The starting design is a 125-residue nanobody that sits against a largely helical face of HmoA, a bacterial heme-degrading monooxygenase. All structures and binding outcomes here come from computation rather than measurement.

Target sequence: MILEAVMIHVKPGQEENYEDDFRKASQIISTMQGYINHELQRCMEVKGKYLLLVRWETLESHTVDFRGSTEYQVWRKLLHPYYEPFPIVEHFEHVQIP

Starting nanobody: EVQLVESGGGVVQPGGSLRLSCAASGFLFQKRLQSWVRQAPGKGPEWVSSILDTLNFTLYADSVKGRFTISRDNSKNTLYLQMNSLRPEDTALYYCARDSGRGRGRGWLLKNNHSSQGTLVTVSS

Co-folded model of the target and the binder:
């Protein structure tokens, strides 16, 4: 299991529109093979700042299968216009902590 | 067996129109994301348009917006692409793509999808 994590800043005044379009995009990403779950967290300290977490079975489920899909093109078309600046996408694996 | 059969391509002059069809069997388009993808000679695949009626939206690549219209007839299990004001850069082999579908064991990859033949659109004077 791989965790995709993205710190997102949306254009000022677009927060409600972003969240509405994210709800549409959620229905698309959830159909992907290798998708496990996702969540969107709103930052309490900074308006328009969000944390997106997506759990994938493998790194390639995200970077190859999703990124190469028509679903990704719809995801991109719905969400990328909101970004200011464009976010950095990173992937994390579990560290066992007793 | 899942089959996708594209048709309606041909040779047309700039400014002309064509309507592409994609008939599906072995699964239903209804409630699923469906897309048109094209591949010009010597280039990689390019997403053209998608439709998902459960979210009541259609989406288009910027290069075709305002000229192309995607639609679906669920009673015929058929996807359409109306192409108007065609340009030479629209010359490509056009494919329909179904969604990845949960539980099928495979994601949809543009390059790794069906070996369907597509339908060729040639725009030249």
């Amino acid at each position: 299991m791989i965790l995709e994590a993205v710190m997102i800043h949306v254009k000022p005044g677009q927060e409600e529109n972003y969240e509405d379009d994210f709800r549409k995009a959620s229905q698309i990403i959830s159909t992907m093979q290798g998708y496990i779950n996702h969540e969107l967290q709103r930052c309490m300290e900074v308006k328009g700042k969000y944390l997106l977490l997506v759990r994938w079975e493998t790194l390639e489920s995200h970077t190859v299968d999703f990124r190469g899909s028509t679903e990704y093109q719809v995801w991109r078309k719905l969400l990328h216009p909101y970004y200011e600046p464009f976010p950095i996408v990173e992937h994390f694996e579990h560290v066992q902590i007793p | 067996e899942v089959q996708l059969v594209e048709s309606g391509g041909g040779v047309v002059q700039p400014g002309g129109s064509l309507r592409l069809s994609c008939a599906a069997s072995g699964f239903l388009f209804q409630k699923r994301l469906q897309s048109w993808v094209r591949q010009a000679p010597g280039k990689g695949p390019e997403w053209v348009s998608s439709i998902l009626d459960t979210l009541n939206f259609t989406l288009y690549a910027d290069s075709v917006k305002g000229r192309f219209t995607i639609s679906r007839d669920n009673s015929k299990n058929t996807l359409y692409l109306q192409m108007n004001s065609l340009r030479p850069e629209d010359t490509a082999l056009y494919y329909c793509a179904r969604d990845s579908g949960r539980g099928r064991g495979r994601g949809w990859l543009l390059k790794n999808n069906h070996s369907s033949q597509g339908t060729l659109v040639t725009v030249s004077s």

Numbering runs sequentially along each chain and follows no antibody scheme. The binder's L33, S35, W47, F57 and L59 cover the target helix from T70 to K77, and its D62 forms a salt bridge with target K77. Binder L55 rests on target K24 and Q27, while binder S100 reaches target M32 and E71. Each step mutates the incumbent, meaning the best binder so far.

The first step combines L59F and K111R. In CDR2, L59 lies against target V74 and K77, while K111 has no lasting contact. Given these mutations, the variant is expected to surpass the starting design in binding, and it becomes the incumbent. F59 meets target V74 and L78, and binder F57 moves from target V74 to K24. Since R111 stays unengaged, the ring's fit on a hydrophobic patch is the likelier cause, although neither mutation is tested alone.

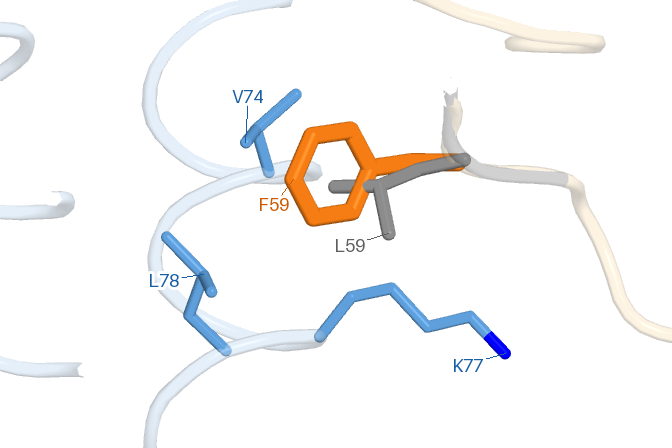
L59F beside target V74, K77 and L78, with the old side chain gray, the new one orange and target residues blue. Dashes in these pictures mark polar contacts in a single prediction; some don't hold up in repeat predictions, and the text doesn't count them.

Step 2 makes F57Y, F59M and S100Q. F57 touches target K24, F59 covers V74 and L78, and S100 rests on M32 while hydrogen bonding to E71. In terms of predicted binding, the set is a step backward. The pose shifts, with Y57 on target L78, M59 on V74 and K77, and Q100 disengaged. Glutamine may be too long to replace serine, but the blame could be shared.

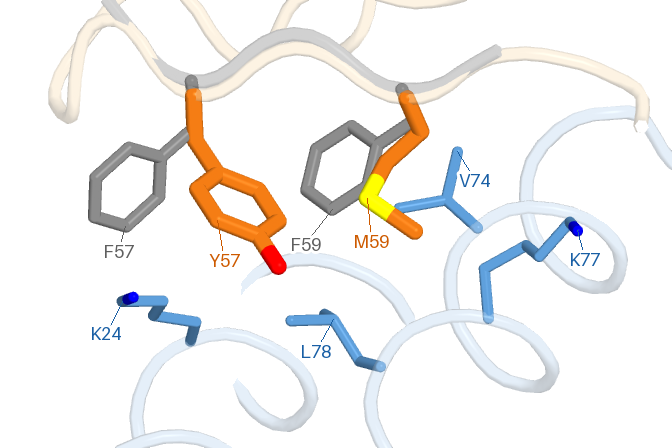
F59M and F57Y with target K24, V74, K77 and L78.

Step 3 tries D99H in CDR3, where the aspartate lies near the like charge of target E71. The computed affinity trails that of the incumbent. H99 settles against target M32 and E71, but binder S100 loses its hydrogen bonds to E71. That loss probably outweighs any relief from repulsion.

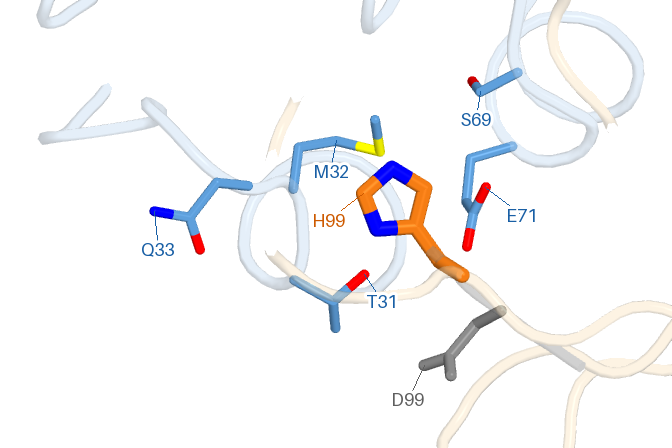
D99H with target T31, M32, Q33, S69 and E71.

Step 4 brings R32T and S35T in CDR1 together with F59D. R32 has no stable partner, S35 touches target T70, and F59 covers V74 and L78. This mutant looks like a large setback in predicted binding, and the model cannot place it reliably. A carboxylate on a hydrophobic patch is a plausible cause, though it is not isolated.

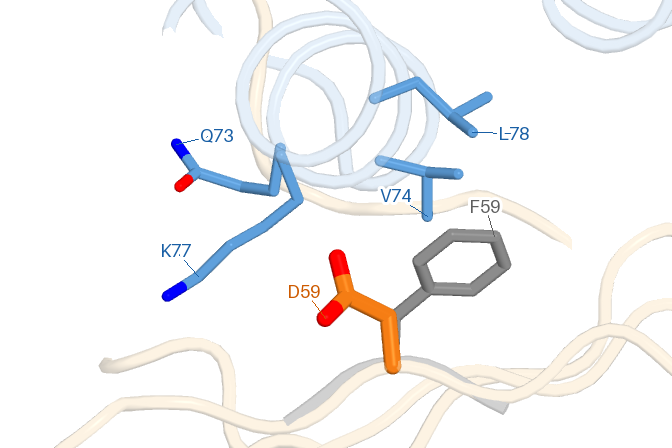
F59D, overlaid on the incumbent's pose, with target Q73, V74, K77 and L78.

Step 5 is L33N alone, replacing a CDR1 leucine that nestles against target E71 and V74. On this prediction, the mutation would make binding far weaker. No dependable pose emerges. Asparagine is similar in size but polar, which suggests that this site needs a hydrophobic side chain.

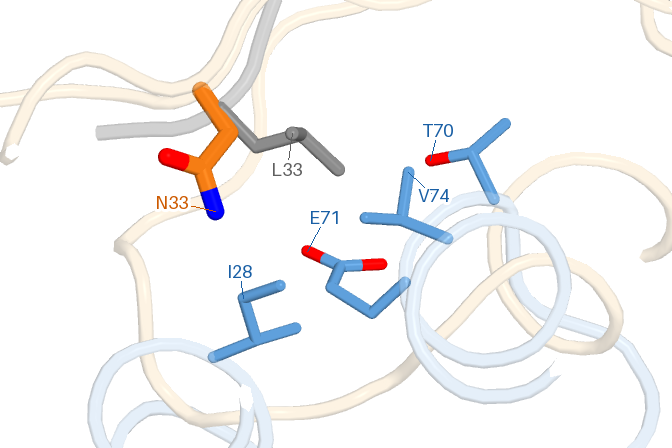
L33N, overlaid on the incumbent's pose, with target I28, T70, E71 and V74.

Step 6 pairs S50R with S100E. S50, in CDR2, grazes target V74, and S100 hydrogen bonds to target E71. Given this pair, the variant is expected to fall far short of the incumbent in binding. Its placement is uncertain, so the reasons are conjecture: arginine may crowd the helix, and glutamate may repel E71.

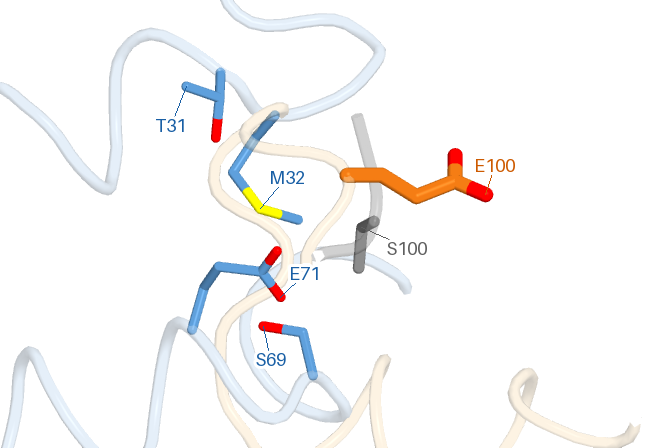
S100E, overlaid on the incumbent's pose, with target T31, M32, S69 and E71.

Step 7 applies F59L and S100G, changing the ring on target V74 and L78 and the serine on target M32 and E71. In terms of modelled binding, this is a loss. The binder shifts, L59 touches target V74, K77 and L78, and G100 makes no lasting contact. Losing the serine's hydroxyl, the ring's broad surface or both could account for it.

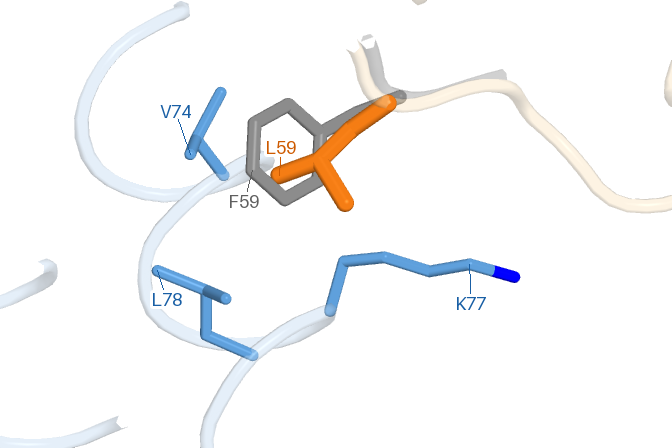
F59L with target V74, K77 and L78.

Step 8 introduces F57M, R106G and W108Y. F57 leans on target K24, R106 has no steady partner, and W108 skims G68 and S69. The predicted affinity exceeds that of the incumbent, so all three are carried forward. M57 keeps target K24 and adds L78, G106 brushes Q33, and Y108 lightly contacts G68 through E71. Flexible methionine may fit better between the target's helices, but no one mutation can claim the gain.

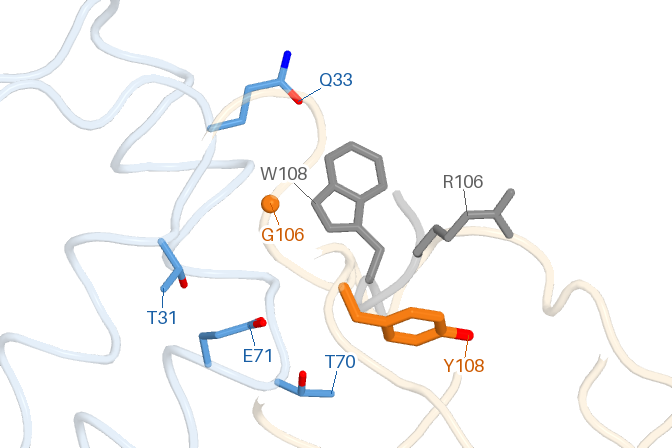
W108Y and R106G with target T31, Q33, T70 and E71, the previous binder overlaid on the new pose.

Step 9 makes G103E and L109N. G103 just reaches target Q33, and L109 lies on D65 and G68. In the model, this mutant looks like a wash, and the incumbent stays. E103 has no stable contact, N109 keeps target G68, and binder T54 gains a hydrogen bond to target Q27. Both mutated sites seem peripheral enough to accept polar residues.

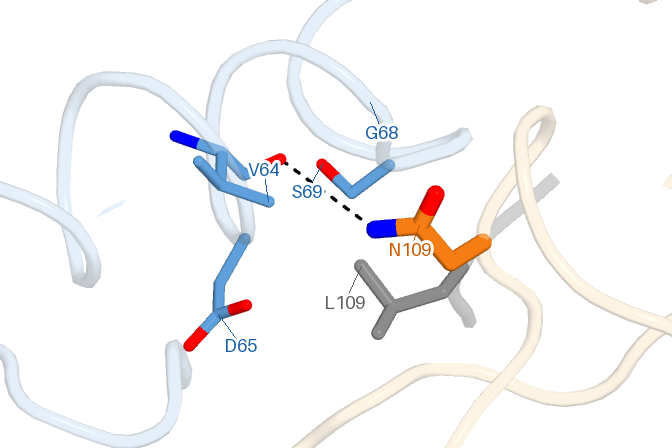
L109N with target V64, D65, G68 and S69.

Step 10 combines R32I, L33N and G101L. R32 is unengaged, L33 sits on target E71 and V74, and G101 grazes T31. On this prediction, the trio would make binding much weaker. None of the new residues holds a contact, and binder R102 leaves target T31. Judging from step 5, L33N could be enough to explain the drop.

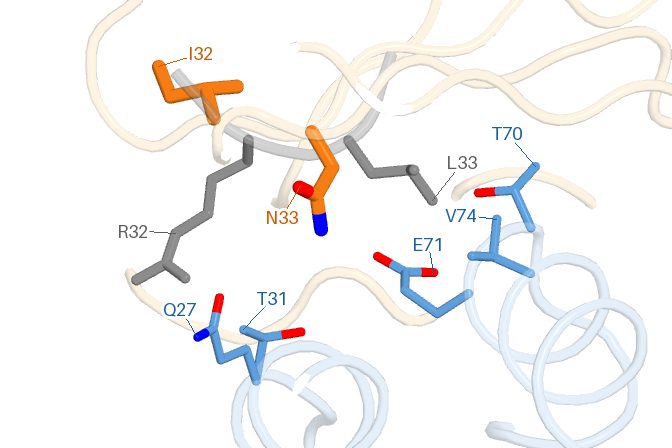
L33N and R32I with target Q27, T31, T70, E71 and V74.

Step 11 tests L109S, at the leucine resting on target D65 and G68. Given this mutation, the variant is expected to roughly equal the incumbent in binding, and it is not kept. S109 only brushes target G68, and binder R102 loses target T31. The leucine's bulk apparently contributes little.

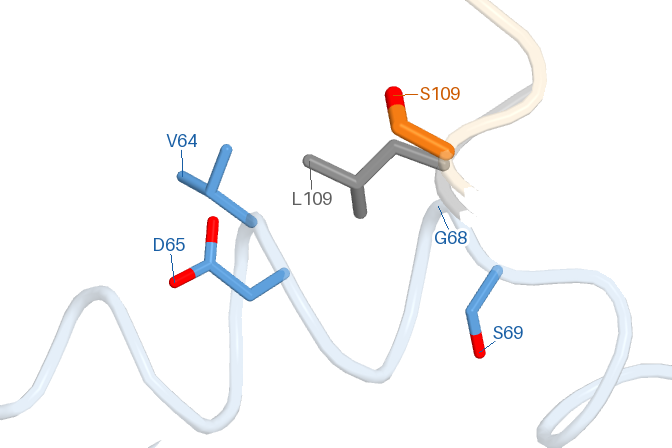
L109S with target V64, D65, G68 and S69.

Step 12 makes S50D, G101K and G105P. S50 and G101 lightly touch target V74 and T31, respectively, while G105 has no regular partner. In terms of predicted binding, the set is a long step backward, and it yields no trustworthy pose. Charge beside V74, bulk replacing glycine or a loop stiffened by proline could each be responsible.

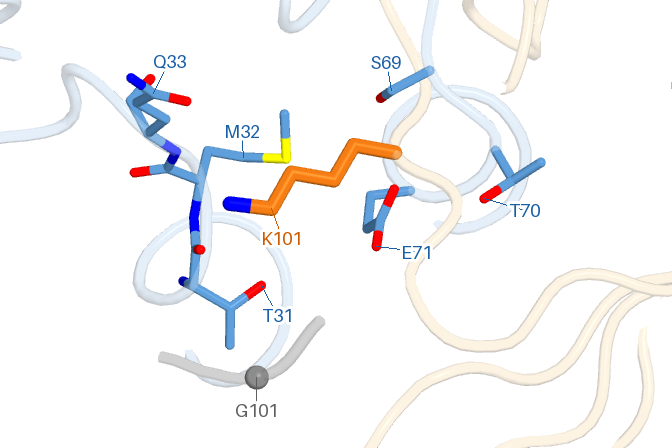
G101K, overlaid on the incumbent's pose, with target T31 to Q33 and S69 to E71.

Step 13 introduces G105K and Y108K. G105 is unengaged, and Y108 skims target G68 through E71. The computed affinity about equals that of the incumbent, which stays. K105 finds no partner and K108 grazes only target G68. Binder R104 gains a backbone hydrogen bond to target Q33 as binder L110 loses one to G68, so this stretch may trade contacts at little cost.

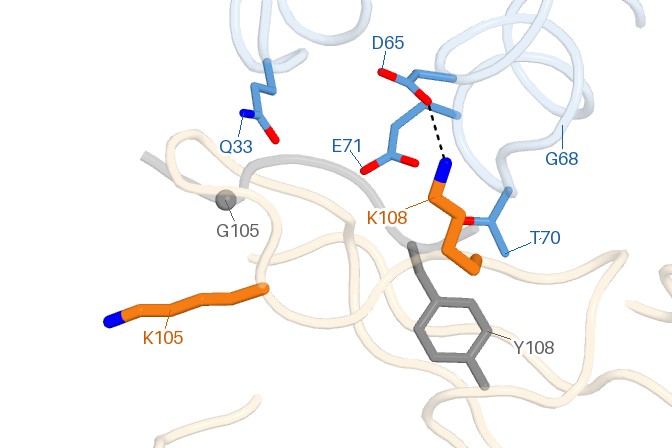
Y108K and G105K with target Q33, D65, G68, T70 and E71.

Step 14 pairs S50E with F59W. S50 is in faint contact with target V74, and F59 covers V74 and L78. The mutant looks like a major loss in modelled binding, with no reliable pose to inspect. The larger ring may not fit, but every variant with a charge at binder position 50 has fared as badly, which casts suspicion on the glutamate.

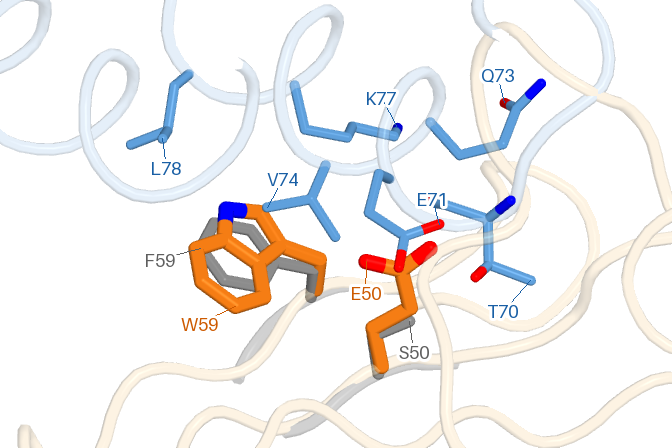
F59W and S50E, overlaid on the incumbent's pose, with target T70, E71, Q73, V74, K77 and L78.

Step 15 applies F59L, G103P and L109T. F59 lies on target V74 and L78, G103 brushes Q33, and L109 meets D65 and G68. On this prediction, the mutations would weaken binding. L59 and P103 keep the same partners, T109 disengages, and binder L52 and R102 lose target I28 and T31. Because positions 103 and 109 tolerate other changes, the smaller side chain at 59 is a reasonable suspect, though proline may contribute.

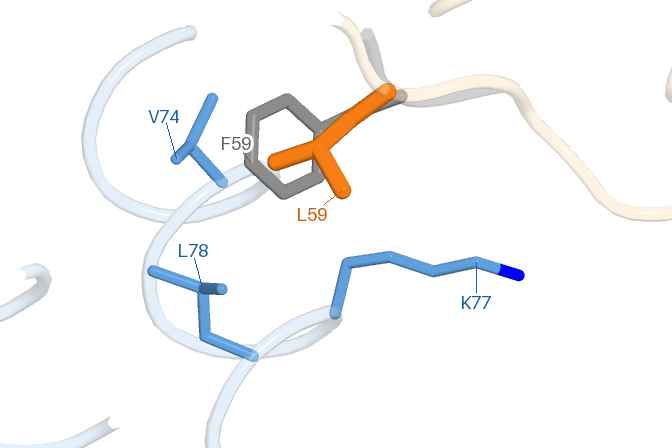
F59L with target V74, K77 and L78.

Step 16 tries D99H on the present incumbent, where D99 only grazes target E71. Given this mutation, the variant is expected to bind about as well as the incumbent, and it is not adopted. H99 makes no steady contact and, unlike in step 3, binder S100 loses no hydrogen bonds. A mutation's effect thus appears to depend on the surrounding sequence.

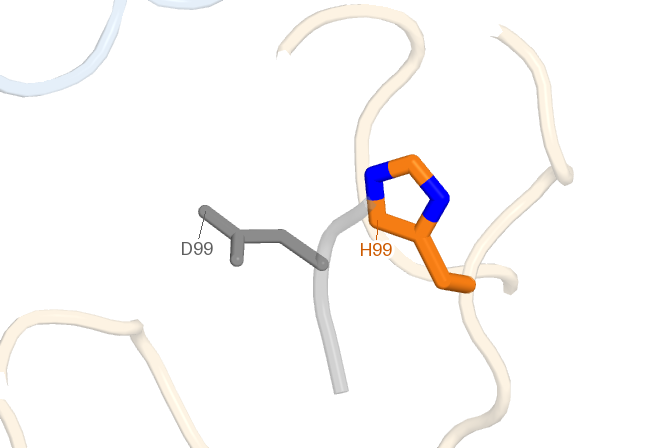
D99H, with the previous binder overlaid on the new pose and no target residue near enough to draw.

Step 17 makes L52V in CDR2, where the leucine touches target I28. In terms of predicted binding, this is an improvement, and it is kept. V52 contacts both I28 and V74 of the target. Binder S35 gains a hydrogen bond to target T70, and binder L55 and F59 reach I28 and K77, while L109 and L110 give up contacts with D65 and G68. The shorter, branched side chain probably lets the binder seat more snugly across both helices.

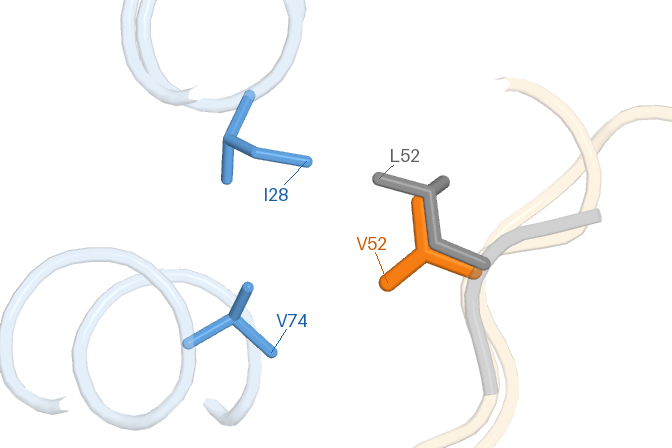
L52V with target I28 and V74.

The best design overall carries L52V, F57M, L59F, R106G, W108Y and K111R. It is predicted to bind far better than the start, and its interface is modelled with confidence.

Final nanobody: EVQLVESGGGVVQPGGSLRLSCAASGFLFQKRLQSWVRQAPGKGPEWVSSIVDTLNMTFYADSVKGRFTISRDNSKNTLYLQMNSLRPEDTALYYCARDSGRGRGGGYLLRNNHSSQGTLVTVSS

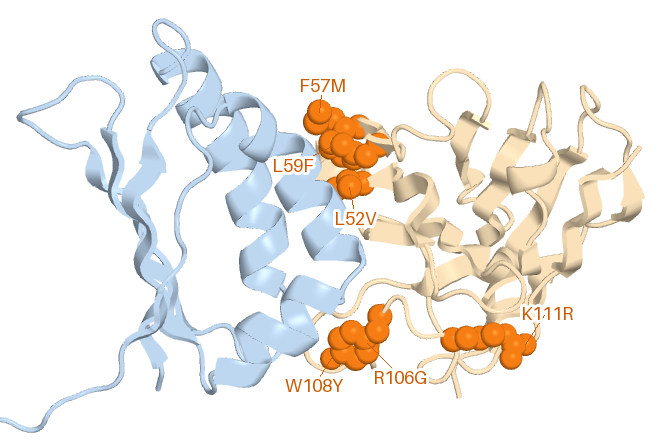
The whole final complex, with the target pale blue, the binder pale orange and side chains that differ from the start as orange spheres.

Against HmoA, the predictions favor hydrophobic cover for target I28, V74 and L78. The binder supplies it with leucine at 33 and a compact valine at 52, each supported by a single mutation, and with phenylalanine at 59, supported only by combinations. Binder L55 and M57 extend the cover to target K24. Around this core, the favored design keeps small hydrogen-bonding serines at 35 and 100 for target T70 and E71, and an aspartate at 62 for target K77. Binder positions 103, 105, 108 and 109 accept some polar or charged replacements with little predicted change.

The predictions argue against a polar residue such as asparagine at binder position 33, and against changes that cost S100 its hydrogen bonds. With less certainty, because the mutations come in groups, they also disfavor charge at 50, large side chains at 101 and any of the tested replacements for F59.